Designing a nanobody against a DUF3000 domain protein

The target is a protein containing DUF3000, a domain of unknown function, and the sequence used may cover only one domain.

Target sequence: MTALDPAGSARGRGLGPQISTPGIDELPESFRSALGELRRARPRHQALVEEIPAPVKLAPYAVALRAEVLEPSAKTPVHGPARLRPAPEEPDMLATGRFILLHDPQGQETWGGTFRVVIYIRAELDADMGNDPLLAEVAWTWLSDSLDQCGVEHSHAGGTATRILSESFGSLEERRASNTVELRASWTPTGSHLGRHLEAWADMVCSFAGLPPLPDGVVALPHVRRN

Starting nanobody: QVQLAESGGGLVQPGGSLRLSCSASGGTEGLDRMGWYRQAPGKQRELVASIGLSGSGTTNYADSVKGRFTISRDNVEKRVYLEMNNLKPEDTAVYYCNAKFLEFHYWGQGTQVTVSS

Modelled complex:
Amino acid sequence: MTALDPAGSARGRGLGPQISTPGIDELPESFRSALGELRRARPRHQALVEEIPAPVKLAPYAVALRAEVLEPSAKTPVHGPARLRPAPEEPDMLATGRFILLHDPQGQETWGGTFRVVIYIRAELDADMGNDPLLAEVAWTWLSDSLDQCGVEHSHAGGTATRILSESFGSLEERRASNTVELRASWTPTGSHLGRHLEAWADMVCSFAGLPPLPDGVVALPHVRRN
Amino acid sequence: QVQLAESGGGLVQPGGSLRLSCSASGGTEGLDRMGWYRQAPGKQRELVASIGLSGSGTTNYADSVKGRFTISRDNVEKRVYLEMNNLKPEDTAVYYCNAKFLEFHYWGQGTQVTVSS
């Protein structure tokens, strides 16, 4: 608002994630360079990206990020005693994601390289938006096309896409029915520009959230749109 | 940071039953399968049973335990259970909880199951 307007940021992209560098003298140069590329990424600002503790025992070196995309809320000034007003309604989480970069200087045969990108995306969908039984196959094809379209150089891509219908009964009947889509994928980066991998992932989380695509971003996931 | 905690192991007579439990915590979002592996002395770790955490919860069992063991899940609490019936001495092993995300595995510390007269 005063210093920076999120709606006025360049082409809807925010600042790169803050990533800690513990024990930098002990990190291989290749991994230090990769961390720098991630810090310089410009993810879409609606994807609220932050570092989370990295997984252990998956590779000698790792970094992990989480993203959340929230439903825009009508802003209400939060002034006055909180006890005199109902608690502010928290915005719904439209989608969440995880981005993990793994590094093994020895390489791993199944990766075909020394780095591996691992992503997870989850979105809660309205029942009418998630009823397509082919949504999982469409999401996988869309992922492959999106990586290519964004110039994300990669190989050895694999993953799963899953639909989950949850309904509550009996004593839990008060819970809403939900339709959930999950995408899990991993691939080996084969070029430079790891920041583009992070940016593409953030665009994908926003697409799962149903947000309109940016002109230079990933296209919308079919049958998952919000006005 | 996925942490797996096993319980329910012990000593039991042949033909007896045990129920193993495993809870997962610490960054469990996105895990796609959980299950149990076992390792007897001098042998390689082998799959016993696994269950999907997403979708319908597809189960998979080692041939040696089909009909005797049943895996189940509680998705709300992120727990899995292994009901072991008609136990035999060859079931004696350390049983490890496992959680899976694509090609990646997380392991518990193991719980001993001993089937002996």

The site consists mostly of target strands, carrying hydrophobic V118 and Y120, polar T160 and S186, and basic R98, R116 and R184, beside a loop that includes P53 and L58. The nanobody, numbered sequentially along its chain, meets it mainly through CDR1 and CDR3. All structures and binding changes here come from computer prediction, with no laboratory measurement. Each variant is built on and compared with the current lead, initially the starting design.

1. G27Q+G30L gives a better predicted binder and becomes the current lead. Both edits lie in CDR1. Binder Q27 brushes target P53, P55 and R98, where glycine only grazed R98. Binder L30 keeps the backbone hydrogen bond to target R184 and adds packing against R98 and Y120. Nearby, binder E29 gains a salt bridge to target R98, while binder F101 leaves target Y120. This comparison cannot assign the gain to either edit.

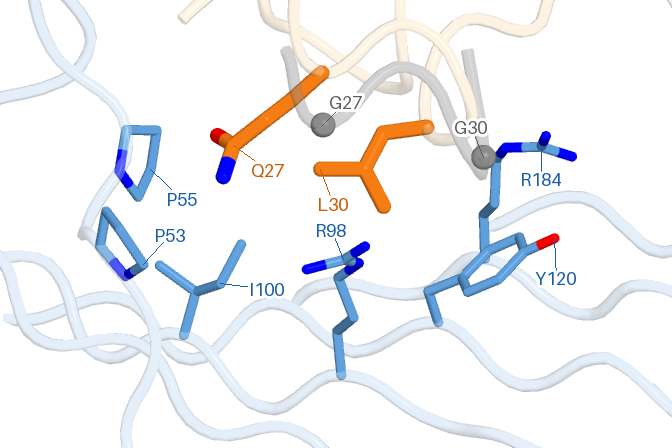
G27Q+G30L near target P53, R98, Y120 and R184, with old side chains gray, new ones orange and target residues blue. These views use one predicted model apiece and draw its polar contacts as dashes; some don't hold up in repeat predictions, and the text doesn't count them.

2. D32E is predicted to improve binding and is carried forward. In CDR1, the aspartate rests against target R184. Glutamate keeps that contact and also packs against and hydrogen-bonds to target T160. Its extra methylene probably brings the same charge within reach of the threonine hydroxyl.

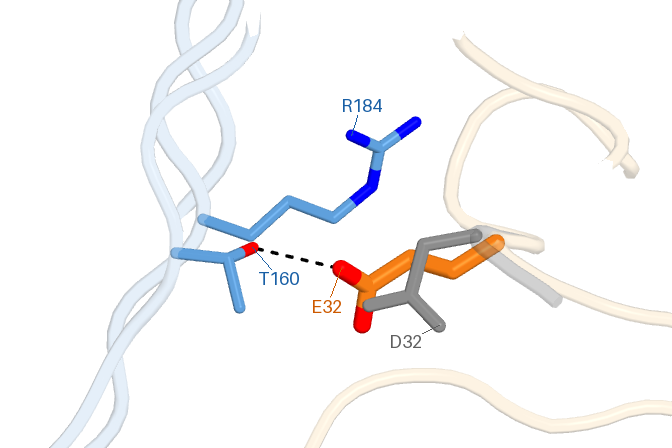
D32E with target T160 and R184.

3. S54T leaves predicted affinity about the same, so the current lead keeps serine. This CDR2 serine hydrogen-bonds to target E182, whereas threonine only skims target T162, E182 and R184. The bond seems to contribute little, perhaps because water can satisfy these polar groups equally well.

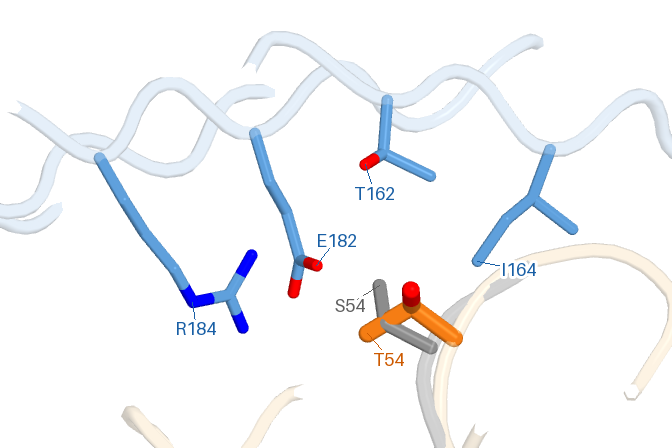
S54T beside target T162, E182 and R184.

4. F101L+E103G makes a far poorer predicted binder and is dropped. In the current lead's CDR3, F101 lies against target L58, and E103 forms a salt bridge with target R116 and a hydrogen bond with S186. Glycine can do neither, and leucine removes an aromatic ring. The variant cannot be placed reliably on the target, and the two effects are not separable here.

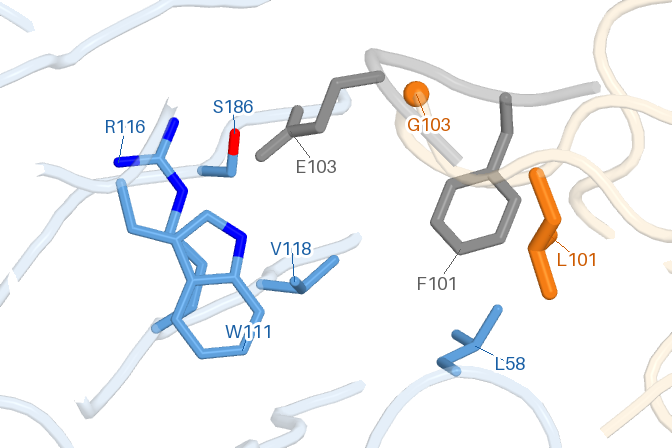
F101L+E103G laid onto the earlier design's pose, with target L58, R116 and S186.

5. With F101I, predicted affinity is lower. Binder F101 packs against target L58, but isoleucine makes only a glancing contact with target V118. Binder F104 picks up target W111 without making good the loss. A smaller, branched side chain probably covers this surface less well than a flat ring.

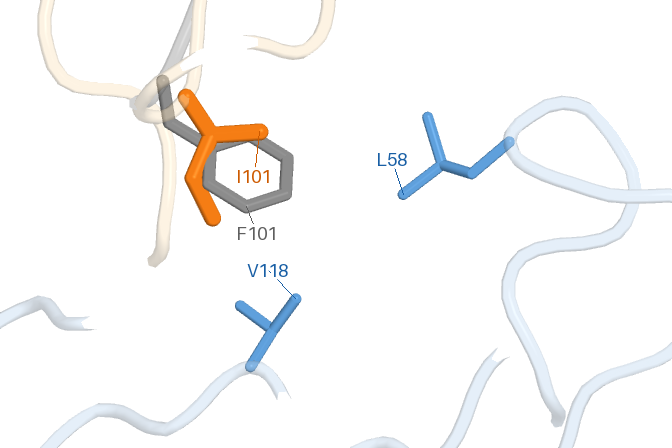
F101I with target L58 and V118.

6. F101L alone also underperforms in silico, and phenylalanine stays. Leucine settles against target R184 instead of L58. Binder F104 again reaches target W111, but binder E32 loses its packing on target T160, and binder Y106 its contact with target K57. Hydrophobicity alone appears insufficient at 101. The milder loss than in variant 4 suggests that E103G does additional harm there.

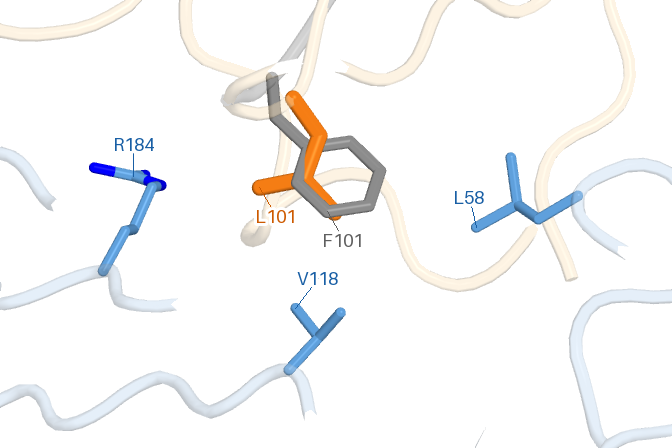
F101L among target L58, V118 and R184.

7. L30W is predicted to impair binding severely. Like leucine, the binder's tryptophan lies against target R98 and Y120 and keeps the backbone bond to R184. Binder E29 loses its packing on target Y120, while binder F101 gains V118. These small shifts do not explain so large a drop, though the bulky ring may crowd CDR1.

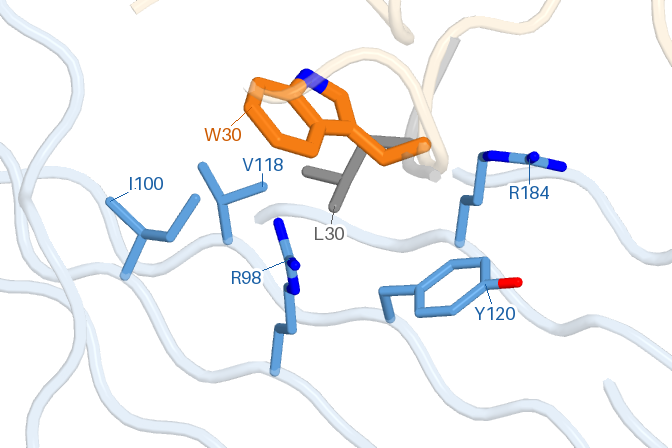
L30W near target R98, Y120 and R184.

8. Predicted affinity is much lower with L30D+F104L, which is set aside. In the current lead, L30 contacts target R98 and Y120, and F104 in CDR3 sits against the target's L58, L102 and V118. The edits put a charge at the first position and shrink the hydrophobic group at the second. No dependable binding mode emerges, and either edit could be responsible.

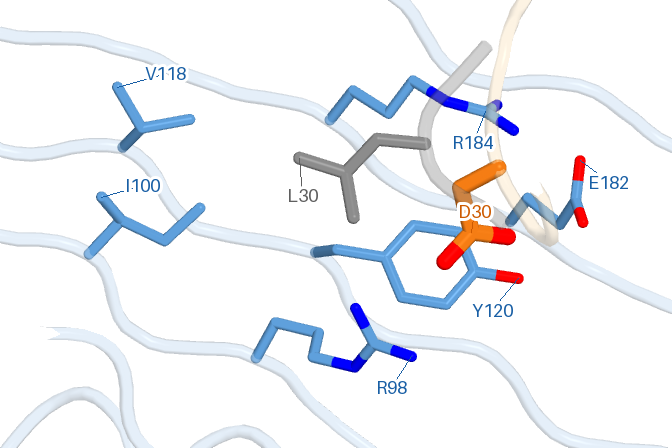
L30D from the L30D+F104L variant, laid onto the earlier design's pose near target R98, Y120 and R184.

9. L102M yields a far poorer predicted binder. The binder's L102, in CDR3, nestles against target G159, R184 and A185, while the methionine variant has no trustworthy placement. Glycine and alanine offer a surface close to the target backbone, which may require leucine's compact, forked shape.

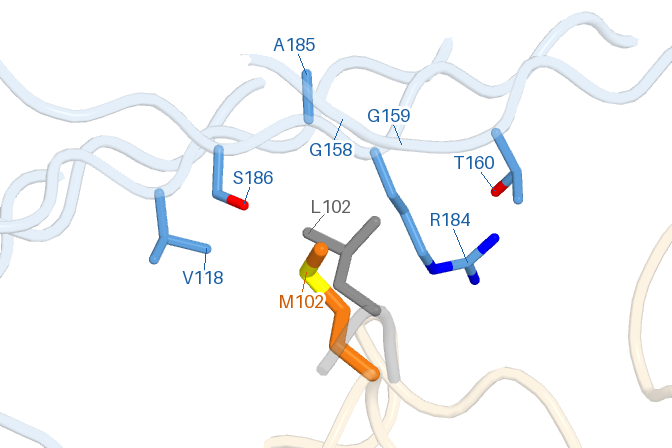
Binder L102M with target G159, R184 and A185.

10. F104I underperforms badly in silico. Phenylalanine covers the hydrophobic patch formed by the target's L58, L102 and V118, and with isoleucine the position of the nanobody becomes uncertain. The ring's breadth is probably needed to span the patch, which would also fit the result with leucine in variant 8.

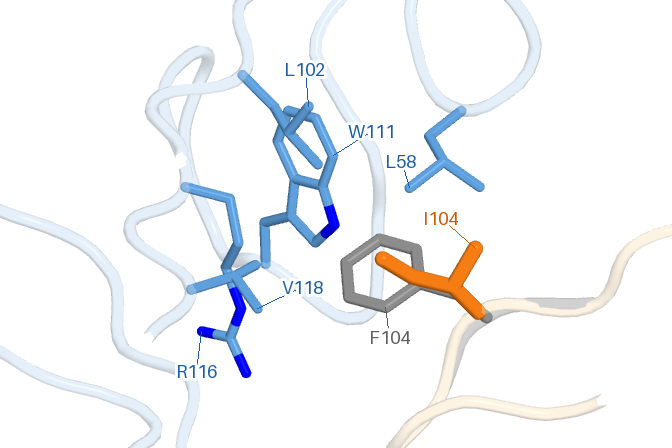
F104I laid onto the earlier design's pose, with target L58, L102 and V118.

11. For L30F, predicted affinity is far lower. The binder's new ring keeps leucine's contact with target Y120 and the backbone bond to R184, but no longer packs against R98. Binder Y106 also loses target K57, while binder F101 gains V118. As with tryptophan, limited room is a plausible cause, although the contacts do not establish it.

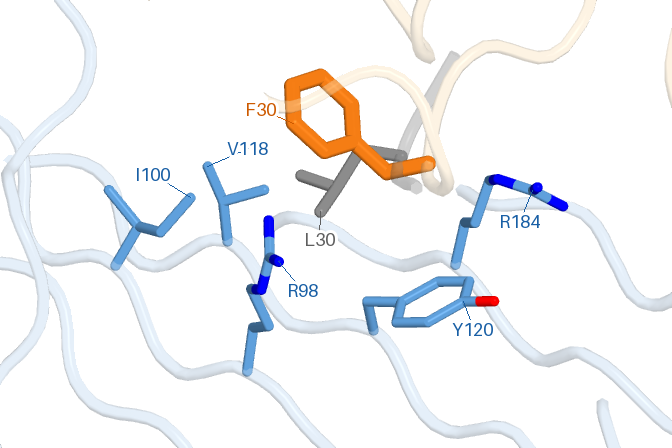
L30F beside target R98, Y120 and R184.

12. L30G outperforms the current lead in silico and replaces it, retaining Q27 and E32. Glycine gives up the packing on target R98 and Y120 but preserves the backbone bond to R184, and binder E29 loses its salt bridge to target R98. In exchange, binder Q1 packs against target P53 with a hydrogen bond between their backbones, and binder Q27 reaches target I52. Removing the side chain may let the nanobody settle closer to that loop. The gain in variant 1 therefore probably comes from G27Q, although position 32 has changed since.

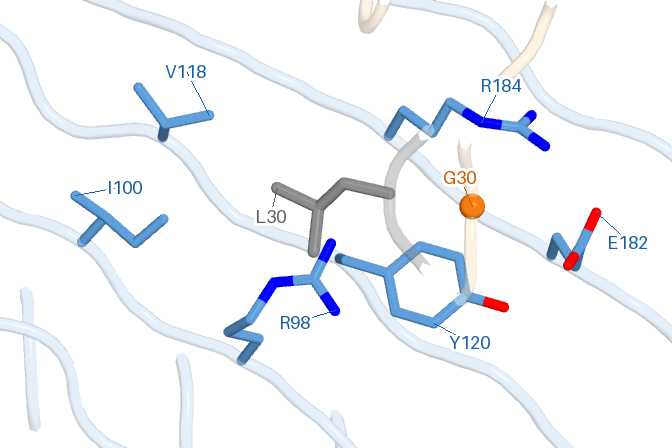
L30G with target R98, Y120 and R184.

13. G30R is predicted to impair binding greatly. Binder G30 holds target R184 through its backbone, whereas the arginine variant finds no convincing position. A long, positive side chain between target R98 and R184 would plausibly suffer both crowding and repulsion.

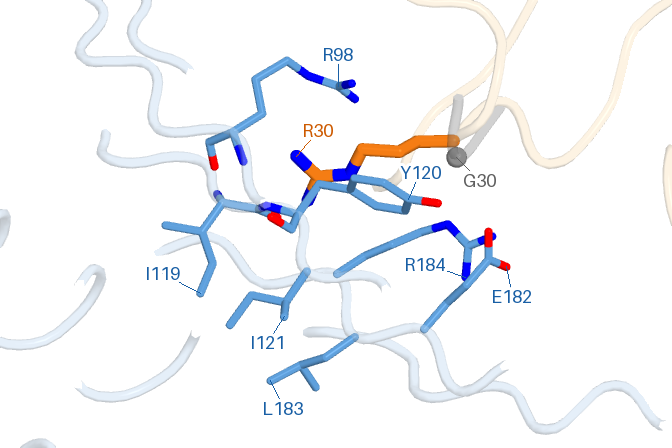
G30R laid onto the earlier design's pose, near target R98, Y120 and R184.

14. G30Y+H105M is a much poorer predicted binder and is not kept. Binder Y30 adds packing on target R98 and Y120 and retains glycine's backbone bond to R184, but binder F101 loses target Y120. In CDR3, H105 just grazes target L58, and methionine makes no consistent contact. Neither edit is isolated, though the loss resembles those with other rings at 30.

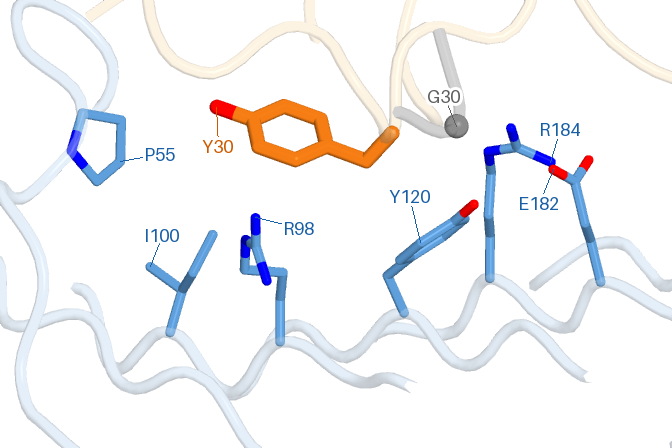
G30Y from the G30Y+H105M variant, with target R98, Y120 and R184.

15. With L102F, predicted affinity is far lower. The binder's leucine fits against target G159, T160, R184 and A185, and the phenylalanine variant has no reliable docked arrangement. Together with the methionine result, this suggests that shape matters here more than added hydrophobic bulk.

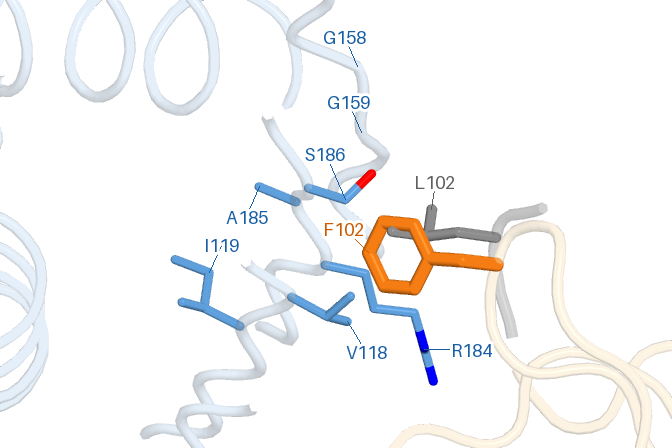
Binder L102F with target G159, R184 and A185.

The best design overall is variant 12, which carries G27Q+D32E relative to the start. It is a far better predicted binder than the starting nanobody, and its interface is modelled with confidence.

Final nanobody: QVQLAESGGGLVQPGGSLRLSCSASGQTEGLERMGWYRQAPGKQRELVASIGLSGSGTTNYADSVKGRFTISRDNVEKRVYLEMNNLKPEDTAVYYCNAKFLEFHYWGQGTQVTVSS

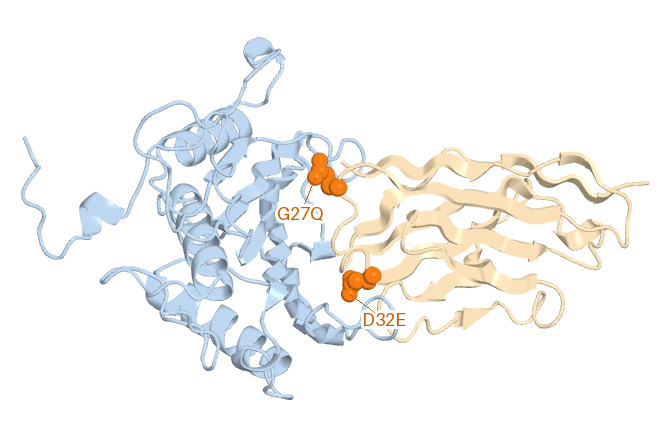
The whole final complex, with the target pale blue, the binder pale orange and the side chains that differ from the start as orange spheres.

The predictions favor a hydrophobic CDR3 with specific shapes. Binder F101 lies over target V118, Y120 and R184, binder L102 fits against target G159, T160, R184 and A185, and binder F104 spans the target's L58, L102 and V118. Acidic binder E103, paired with target R116 and S186, looks worth keeping, though it is never edited alone.

In CDR1, the predictions favor glutamate at 32 to reach target T160, probably glutamine at 27 against target I52 and R98, and glycine at 30, whose backbone binds target R184. Position 54 accepts serine or threonine. The predictions argue against rings or arginine at 30, aliphatic replacements at 101 and 104, and methionine or phenylalanine at binder position 102.